The target is a DUF3349 domain-containing protein from Limnothrix.

Target sequence: MLLPPAIRDYVKAQFPIEQQETVLGILVNYPQDPAATAHTEQVLMAALTLAGGNLGQLKAYVEVAIEDEAELLGWAAAEGMHP

Starting nanobody, numbered sequentially rather than by an antibody scheme: QVQLQESGGGLVQAGGSLRLSCAASGTIIKIYLSGWYRQAPGKEREFVATITSGGNTYYADSVKGRFTISRDNAKNTVYLQMNSLKPEDTAVYYCAVLVRSGASGSYWGQGTQVTVSS

Modelled complex:
Amino acid sequence: MLLPPAIRDYVKAQFPIEQQETVLGILVNYPQDPAATAHTEQVLMAALTLAGGNLGQLKAYVEVAIEDEAELLGWAAAEGMHP
Amino acid sequence: QVQLQESGGGLVQAGGSLRLSCAASGTIIKIYLSGWYRQAPGKEREFVATITSGGNTYYADSVKGRFTISRDNAKNTVYLQMNSLKPEDTAVYYCAVLVRSGASGSYWGQGTQVTVSS
């Protein structure tokens, strides 16, 4: 597992235990640039935060991130978007 | 610059069906995500369904198997087919999109009432 502790701890706290392995698998398979690890962590944390513990929403936000990371980060920063 | 208009709500008996539409108008460069959310009186807004730019769909557990999200890209319209409706589906349904329309942004419709009588 290449995921940092902050992301692993967030998954453990926010997702049902029966879904946690699936969630971690989605995040591990996220396209990563070894030279941009901090940026990738920011993107993954944004997707997790937007998903709010919902697996289907996480899958959707990860798809947005793969398509356009800057767009996902902008969306996560917008206050009017989130439940 | 982007406006969303929901339609198709109404009163229906339990076991019935409705089809909601959400037409997006204005300056739209790209739609990254479209979705439906609902809010019942006295409750927080909850996720119902989303469809991504790639066409993948995701649902809340409470509606899976009964509701289907779809879209018509030529019309910038997203749909929610709601089958086997239950009284607990009664809510105001909102569509929402994440779009690029100059600046990045999210937009929400004004909502359409769905009432399911027992």

All structures here, and every verdict on whether a mutation strengthens, weakens or preserves binding, are computed rather than measured.

## Trial 1

What does Tyr32→Phe + Leu33→Asp do in the binder's CDR1? It is predicted to diminish binding greatly, so the starting design remains the baseline. Phenylalanine cannot make Tyr32's hydrogen bond to target Asp68, and aspartate puts a charge where Leu33 lies against target Tyr61 and Val64. Either could be costly, though no reliable structure emerges to show which.

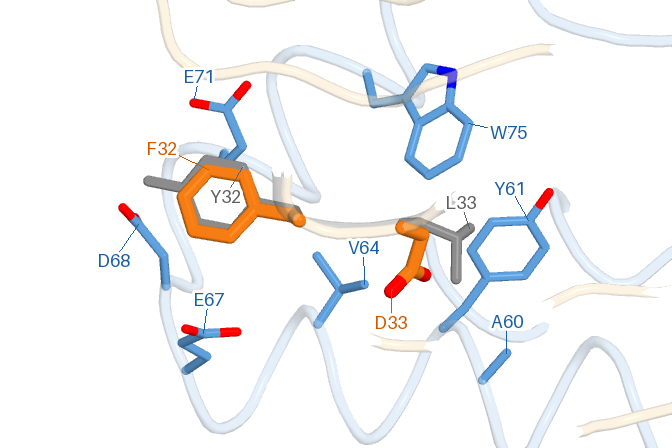
Tyr32→Phe + Leu33→Asp is overlaid on the baseline pose near Tyr61, Val64 and Asp68, with old side chains gray, new ones orange and target residues blue. Each close-up shows one of several predicted models, with close polar atoms joined by dashes; the text goes by what most predictions agree on, which may be fewer bonds.

## Trial 2

How does Tyr32→Asn + Asn56→Phe, spanning CDR1 and CDR2, fare? The variant is predicted to bind far worse, and its placement is uncertain. Asparagine probably covers less of target Glu67, Asp68 and Glu71 than the tyrosine ring does, while phenylalanine lacks the amide with which Asn56 hydrogen-bonds to target Glu63.

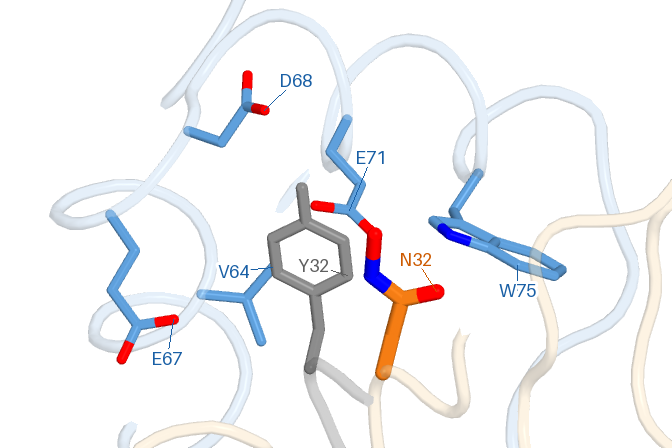
Tyr32→Asn appears with target Glu67, Asp68 and Glu71.

## Trial 3

What follows from Tyr58→Arg + Val99→Leu, in CDR2 and CDR3? The pair is expected to reduce affinity sharply, leaving no dependable pose. Val99 only grazes the target, whereas Tyr58 rests on target Gly56, Lys59 and Ala60 and hydrogen-bonds to Glu63. Replacing that ring with a positive charge near Lys59 seems the likelier cause.

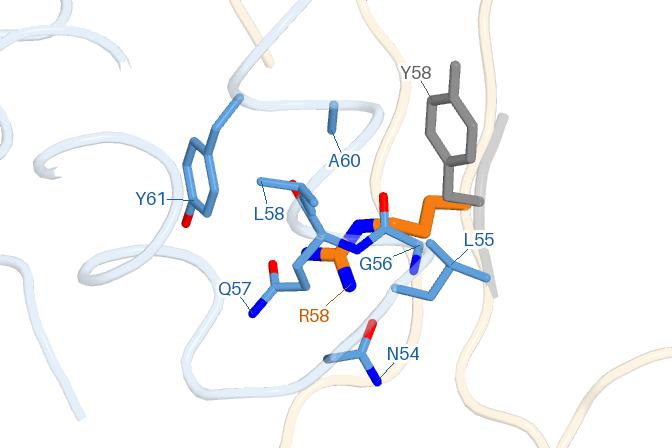
Tyr58→Arg is overlaid on the baseline pose near target Gly56, Gln57 and Ala60.

## Trial 4

Does Tyr32→Thr + Tyr58→Asn + Leu98→Tyr help or hurt? It is expected to hurt badly. Two well-packed rings give way to small polar groups, while CDR3's position 98 grows beside target Trp75. With three mutations and no credible complex, their effects cannot be separated.

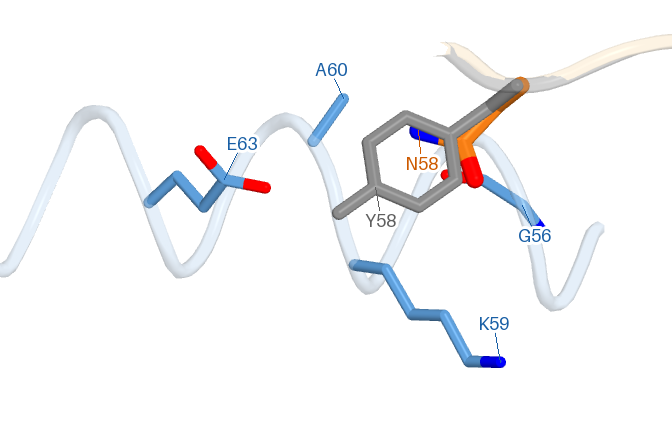
Tyr58→Asn is superimposed on the baseline pose beside target Gly56, Lys59, Ala60 and Glu63.

## Trial 5

What about Leu33→Gly + Asn56→Arg? This design is predicted to bind much worse and has no well-defined pose. Arginine could in principle pair with Asn56's partner, target Glu63, but glycine removes the hydrophobic side chain that meets target Tyr61 and Val64, plausibly leaving a gap.

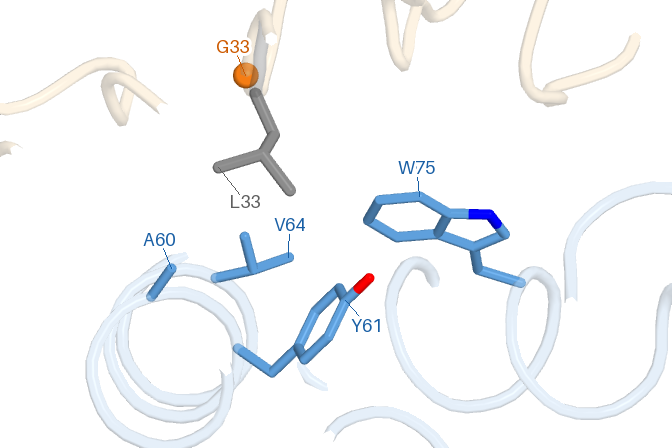
Leu33→Gly is overlaid on the baseline pose near target Tyr61 and Val64.

## Trial 6

What is the effect of Thr50→Lys + Tyr58→Phe, both in CDR2? Together they are predicted to diminish binding severely. Phenylalanine lacks the hydroxyl that bonds to target Glu63, and a long, charged lysine may not fit where Thr50 just brushes target Ala60. Neither explanation can be checked, as the modelled complex is unreliable.

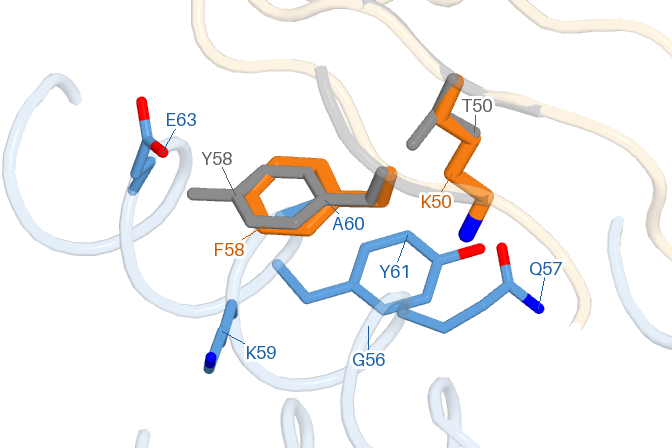
Thr50→Lys + Tyr58→Phe is laid over the baseline pose near target Ala60 and Glu63.

## Trial 7

How does the design respond to Leu98→Tyr + Ser106→Arg in CDR3? It is predicted to bind better and becomes the baseline. Tyr98 keeps leucine's contact with target Trp75 and also reaches Tyr61, adding packing and a hydrogen bond. Arg106 turns serine's marginal contacts into a salt bridge with target Glu79. Either gain may outweigh binder Tyr58's lost packing against target Glu63.

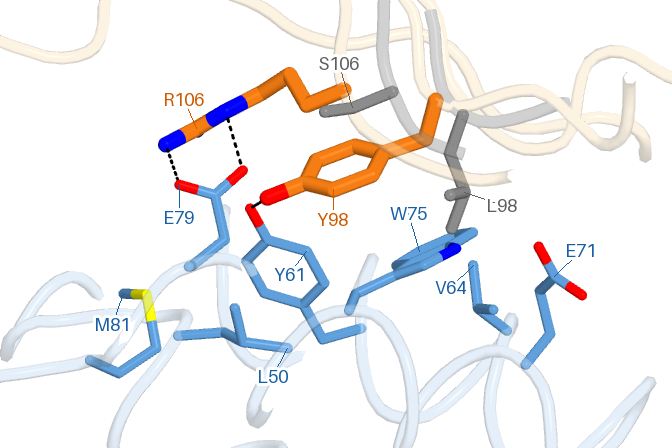
Leu98→Tyr + Ser106→Arg appears with target Tyr61, Trp75 and Glu79.

## Trial 8

Where does Lys30→Gly + Asn56→Ser + Tyr98→Leu lead? It is expected to reduce affinity greatly. Ser56 still hydrogen-bonds to target Glu63, but Gly30 forfeits a salt bridge to target Glu67, and Leu98 loses hold of target Tyr61. Binder Arg100 and Ser104 also lose their bonds to target Glu71, so the damage may be cumulative.

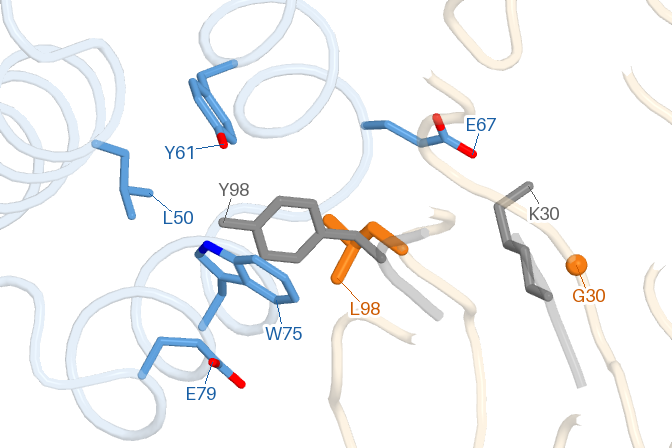
Lys30→Gly + Tyr98→Leu appears with target Tyr61, Glu67 and Trp75.

## Trial 9

What happens with Thr52→Tyr + Tyr58→Asp in CDR2? The variant is predicted to bind far worse. Tyr52 touches target Glu63 but loses threonine's hydrogen bond there and its contact with Ala60. Asp58 scarcely reaches the helix that tyrosine covers. The binder shifts, and its framework residue Phe47 leaves target Asn54 and Gln57.

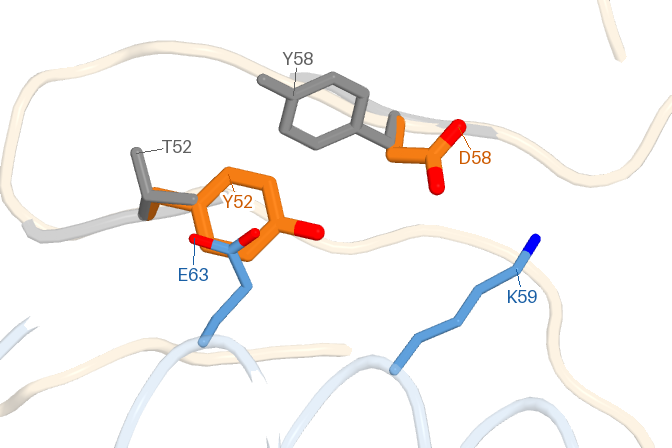
Thr52→Tyr + Tyr58→Asp is shown near target Lys59 and Glu63, with the old binder laid onto the new pose.

## Trial 10

How does Tyr58→Trp + Gly105→Asn compare with the baseline? It is expected to hurt considerably. Tryptophan preserves the packing on target Gly56, Lys59 and Ala60 but not the hydrogen bond to Glu63, and binder Phe47 parts from target Asn54. CDR3's position 105 stays peripheral, suggesting that a ring alone is insufficient at 58.

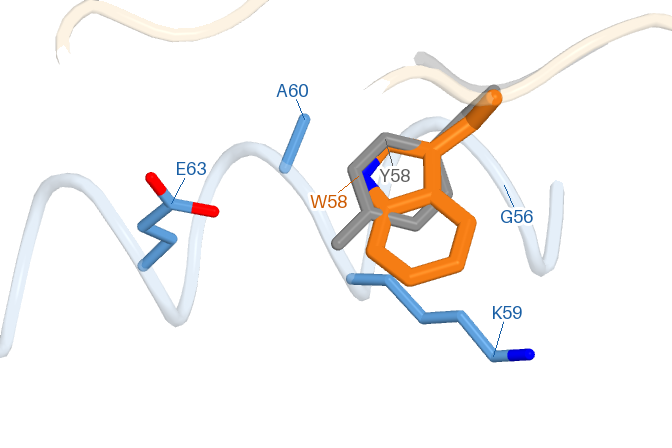
Tyr58→Trp appears with target Gly56, Lys59, Ala60 and Glu63.

## Trial 11

What does Tyr98→Phe + Gly105→Ser do? Predicted binding is about the same, and the baseline stands. Phe98 loses the hydrogen bond to target Tyr61 yet still nestles against Tyr61 and Trp75, while Ser105 makes little contact. The ring at 98 apparently matters more than its hydroxyl.

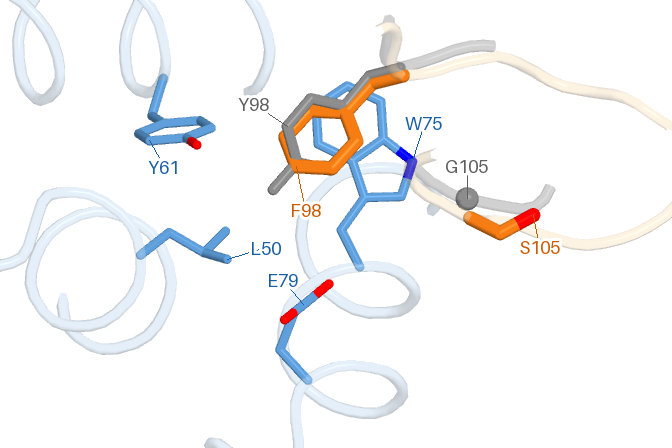
Tyr98→Phe + Gly105→Ser appears with target Tyr61 and Trp75.

## Trial 12

And Tyr98→Trp + Arg106→Lys? Affinity is expected to hold roughly steady, so neither mutation is kept. Trp98 retains tyrosine's contacts and extends to target Leu50 and Glu79, while Lys106 loses the salt bridge to Glu79. The extra packing may offset that loss, or both may matter little.

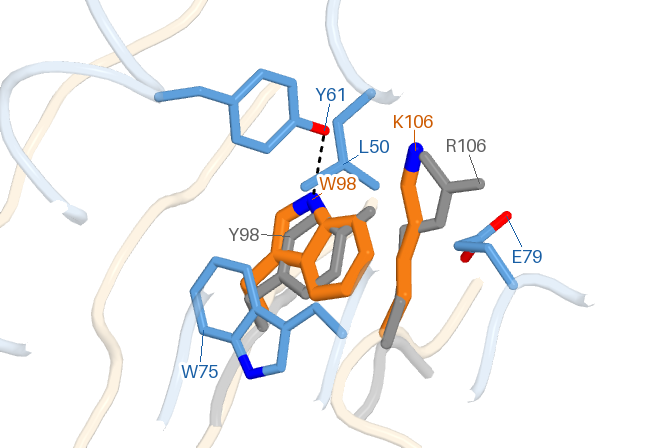
Tyr98→Trp + Arg106→Lys appears with target Leu50, Tyr61, Trp75 and Glu79.

## Trial 13

What comes of Thr52→Gln + Tyr98→Trp? It is predicted to diminish binding steeply, with no trustworthy pose. Since Trp98 is tolerated in the previous trial, suspicion falls on Gln52, whose long polar side chain may sit poorly against target Ala60 and Glu63.

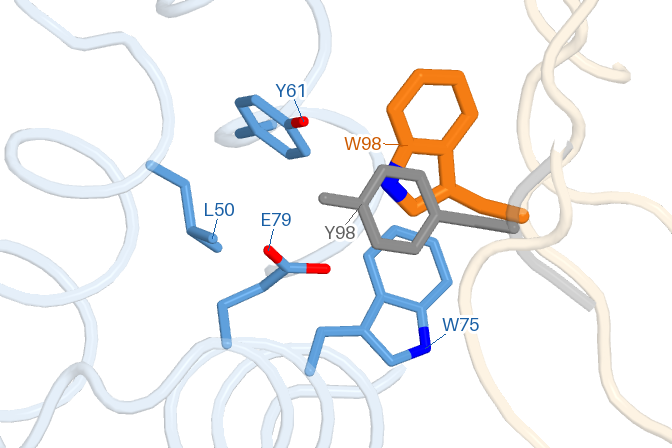
Tyr98→Trp is shown among target Leu50, Tyr61, Trp75 and Glu79.

## Trial 14

Does Tyr32→Arg + Thr52→Leu help or hurt? It is expected to enhance affinity, and both mutations join the baseline. Arg32 trades the hydrogen bond to target Asp68 for salt bridges with Glu67 and Glu71, matching this acidic patch while still lying against Trp75. Leu52 keeps threonine's packing without its hydrogen bond.

Elsewhere, binder Leu33, Phe47 and Asp61 gain contacts with target Trp75, Gly56 and Gln19, respectively. Binder Lys30 and Ser53 lose their bonds to target Glu67, and Tyr98 its hydrogen bond to target Tyr61.

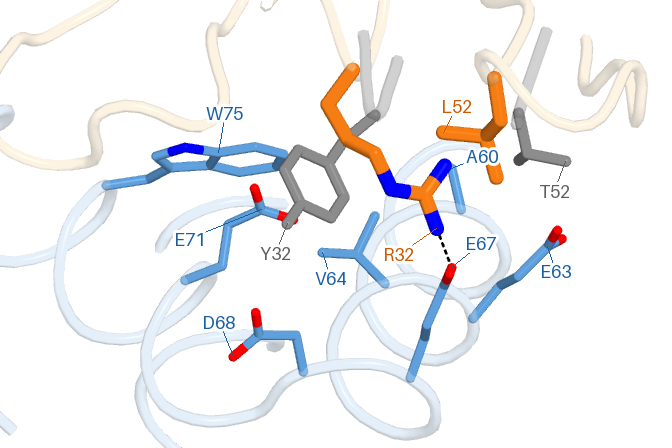
Tyr32→Arg + Thr52→Leu appears with target Ala60, Glu63, Glu67, Glu71 and Trp75.

## Trial 15

How does Asn56→Ser + Ser101→Arg + Ala103→Phe fare? The trio is predicted to boost binding and is carried forward. In CDR3, where Ser101 has no stable partner, arginine forms a salt bridge with target Asp68, plus packing and a backbone hydrogen bond with Glu71. Phe103 settles on target Gly74, whose lack of a side chain presumably leaves room for a ring. Ser56 keeps the hydrogen bond to target Glu63, and binder Arg100 gains a salt bridge with target Glu67. No single mutation can be credited.

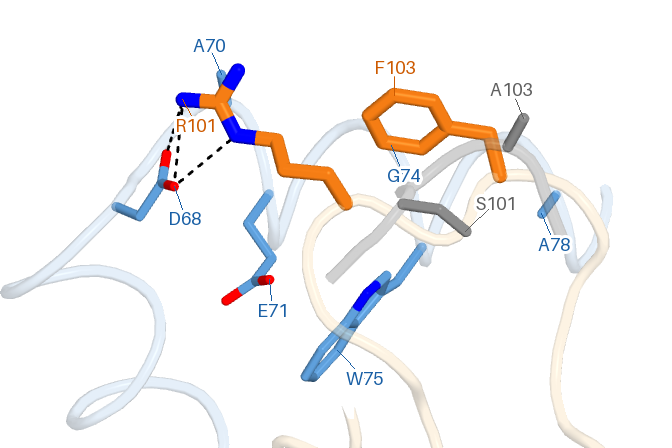
Ser101→Arg + Ala103→Phe appears with target Asp68, Glu71 and Gly74.

## Trial 16

What results from Leu33→Val + Ser56→Tyr + Tyr98→Phe? The variant is predicted to bind much worse and is set aside. Without a convincing pose, the causes are conjectural: valine may fall short of target Tyr61 and Trp75, tyrosine may crowd target Glu63, and phenylalanine cannot make the hydrogen bond Tyr98 now forms with target Glu79.

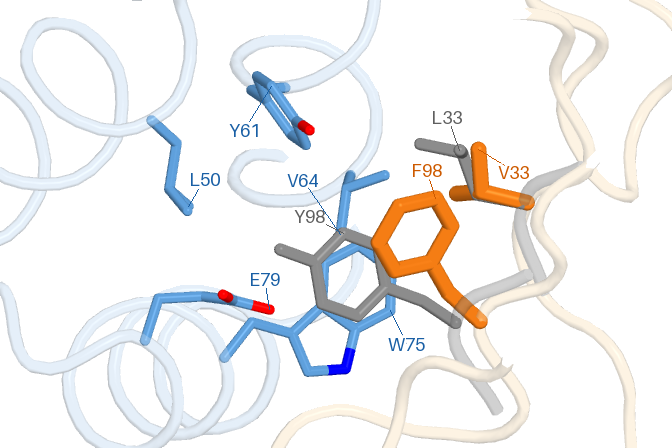
Leu33→Val + Tyr98→Phe is overlaid on the baseline pose near target Tyr61, Trp75 and Glu79.

## What the target wants

The best design comes from trial 15, incorporates the mutations of trials 7 and 14, and is predicted to bind far better than the starting nanobody.

Final sequence: QVQLQESGGGLVQAGGSLRLSCAASGTIIKIRLSGWYRQAPGKEREFVATILSGGSTYYADSVKGRFTISRDNAKNTVYLQMNSLKPEDTAVYYCAVYVRRGFSGRYWGQGTQVTVSS

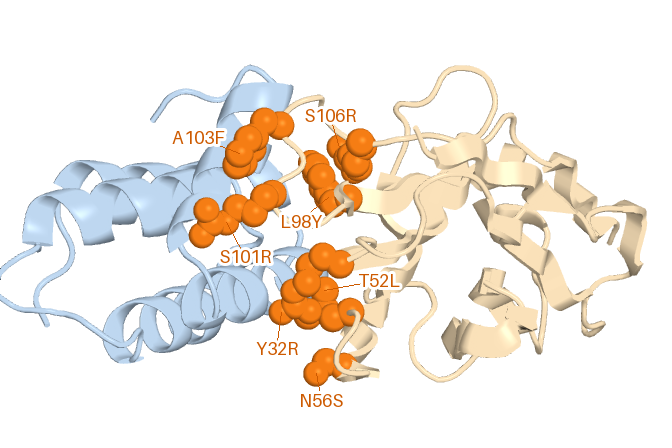
The final complex has the target in pale blue, the binder in pale orange and the side chains changed from the start as orange spheres.

The predictions favor arginines at binder positions 32, 100 and 101, facing target Glu67, Asp68 and Glu71, with a more replaceable one at 106 facing Glu79. They also favor hydrophobic cover: Leu33 and an aromatic residue at 98 against target Tyr61 and Trp75, and Phe103 over target Gly74. Around target Glu63, they prefer Tyr58 with both ring and hydroxyl, a small hydrogen-bonding residue at 56, and leucine or threonine at 52. Framework Tyr37 and Phe47 complete the interface at target Gln57.

The predictions argue against replacing Tyr58, shortening or charging Leu33, adding bulk at 56, or placing tyrosine or glutamine at 52, although each warning comes from mutations tested in combination.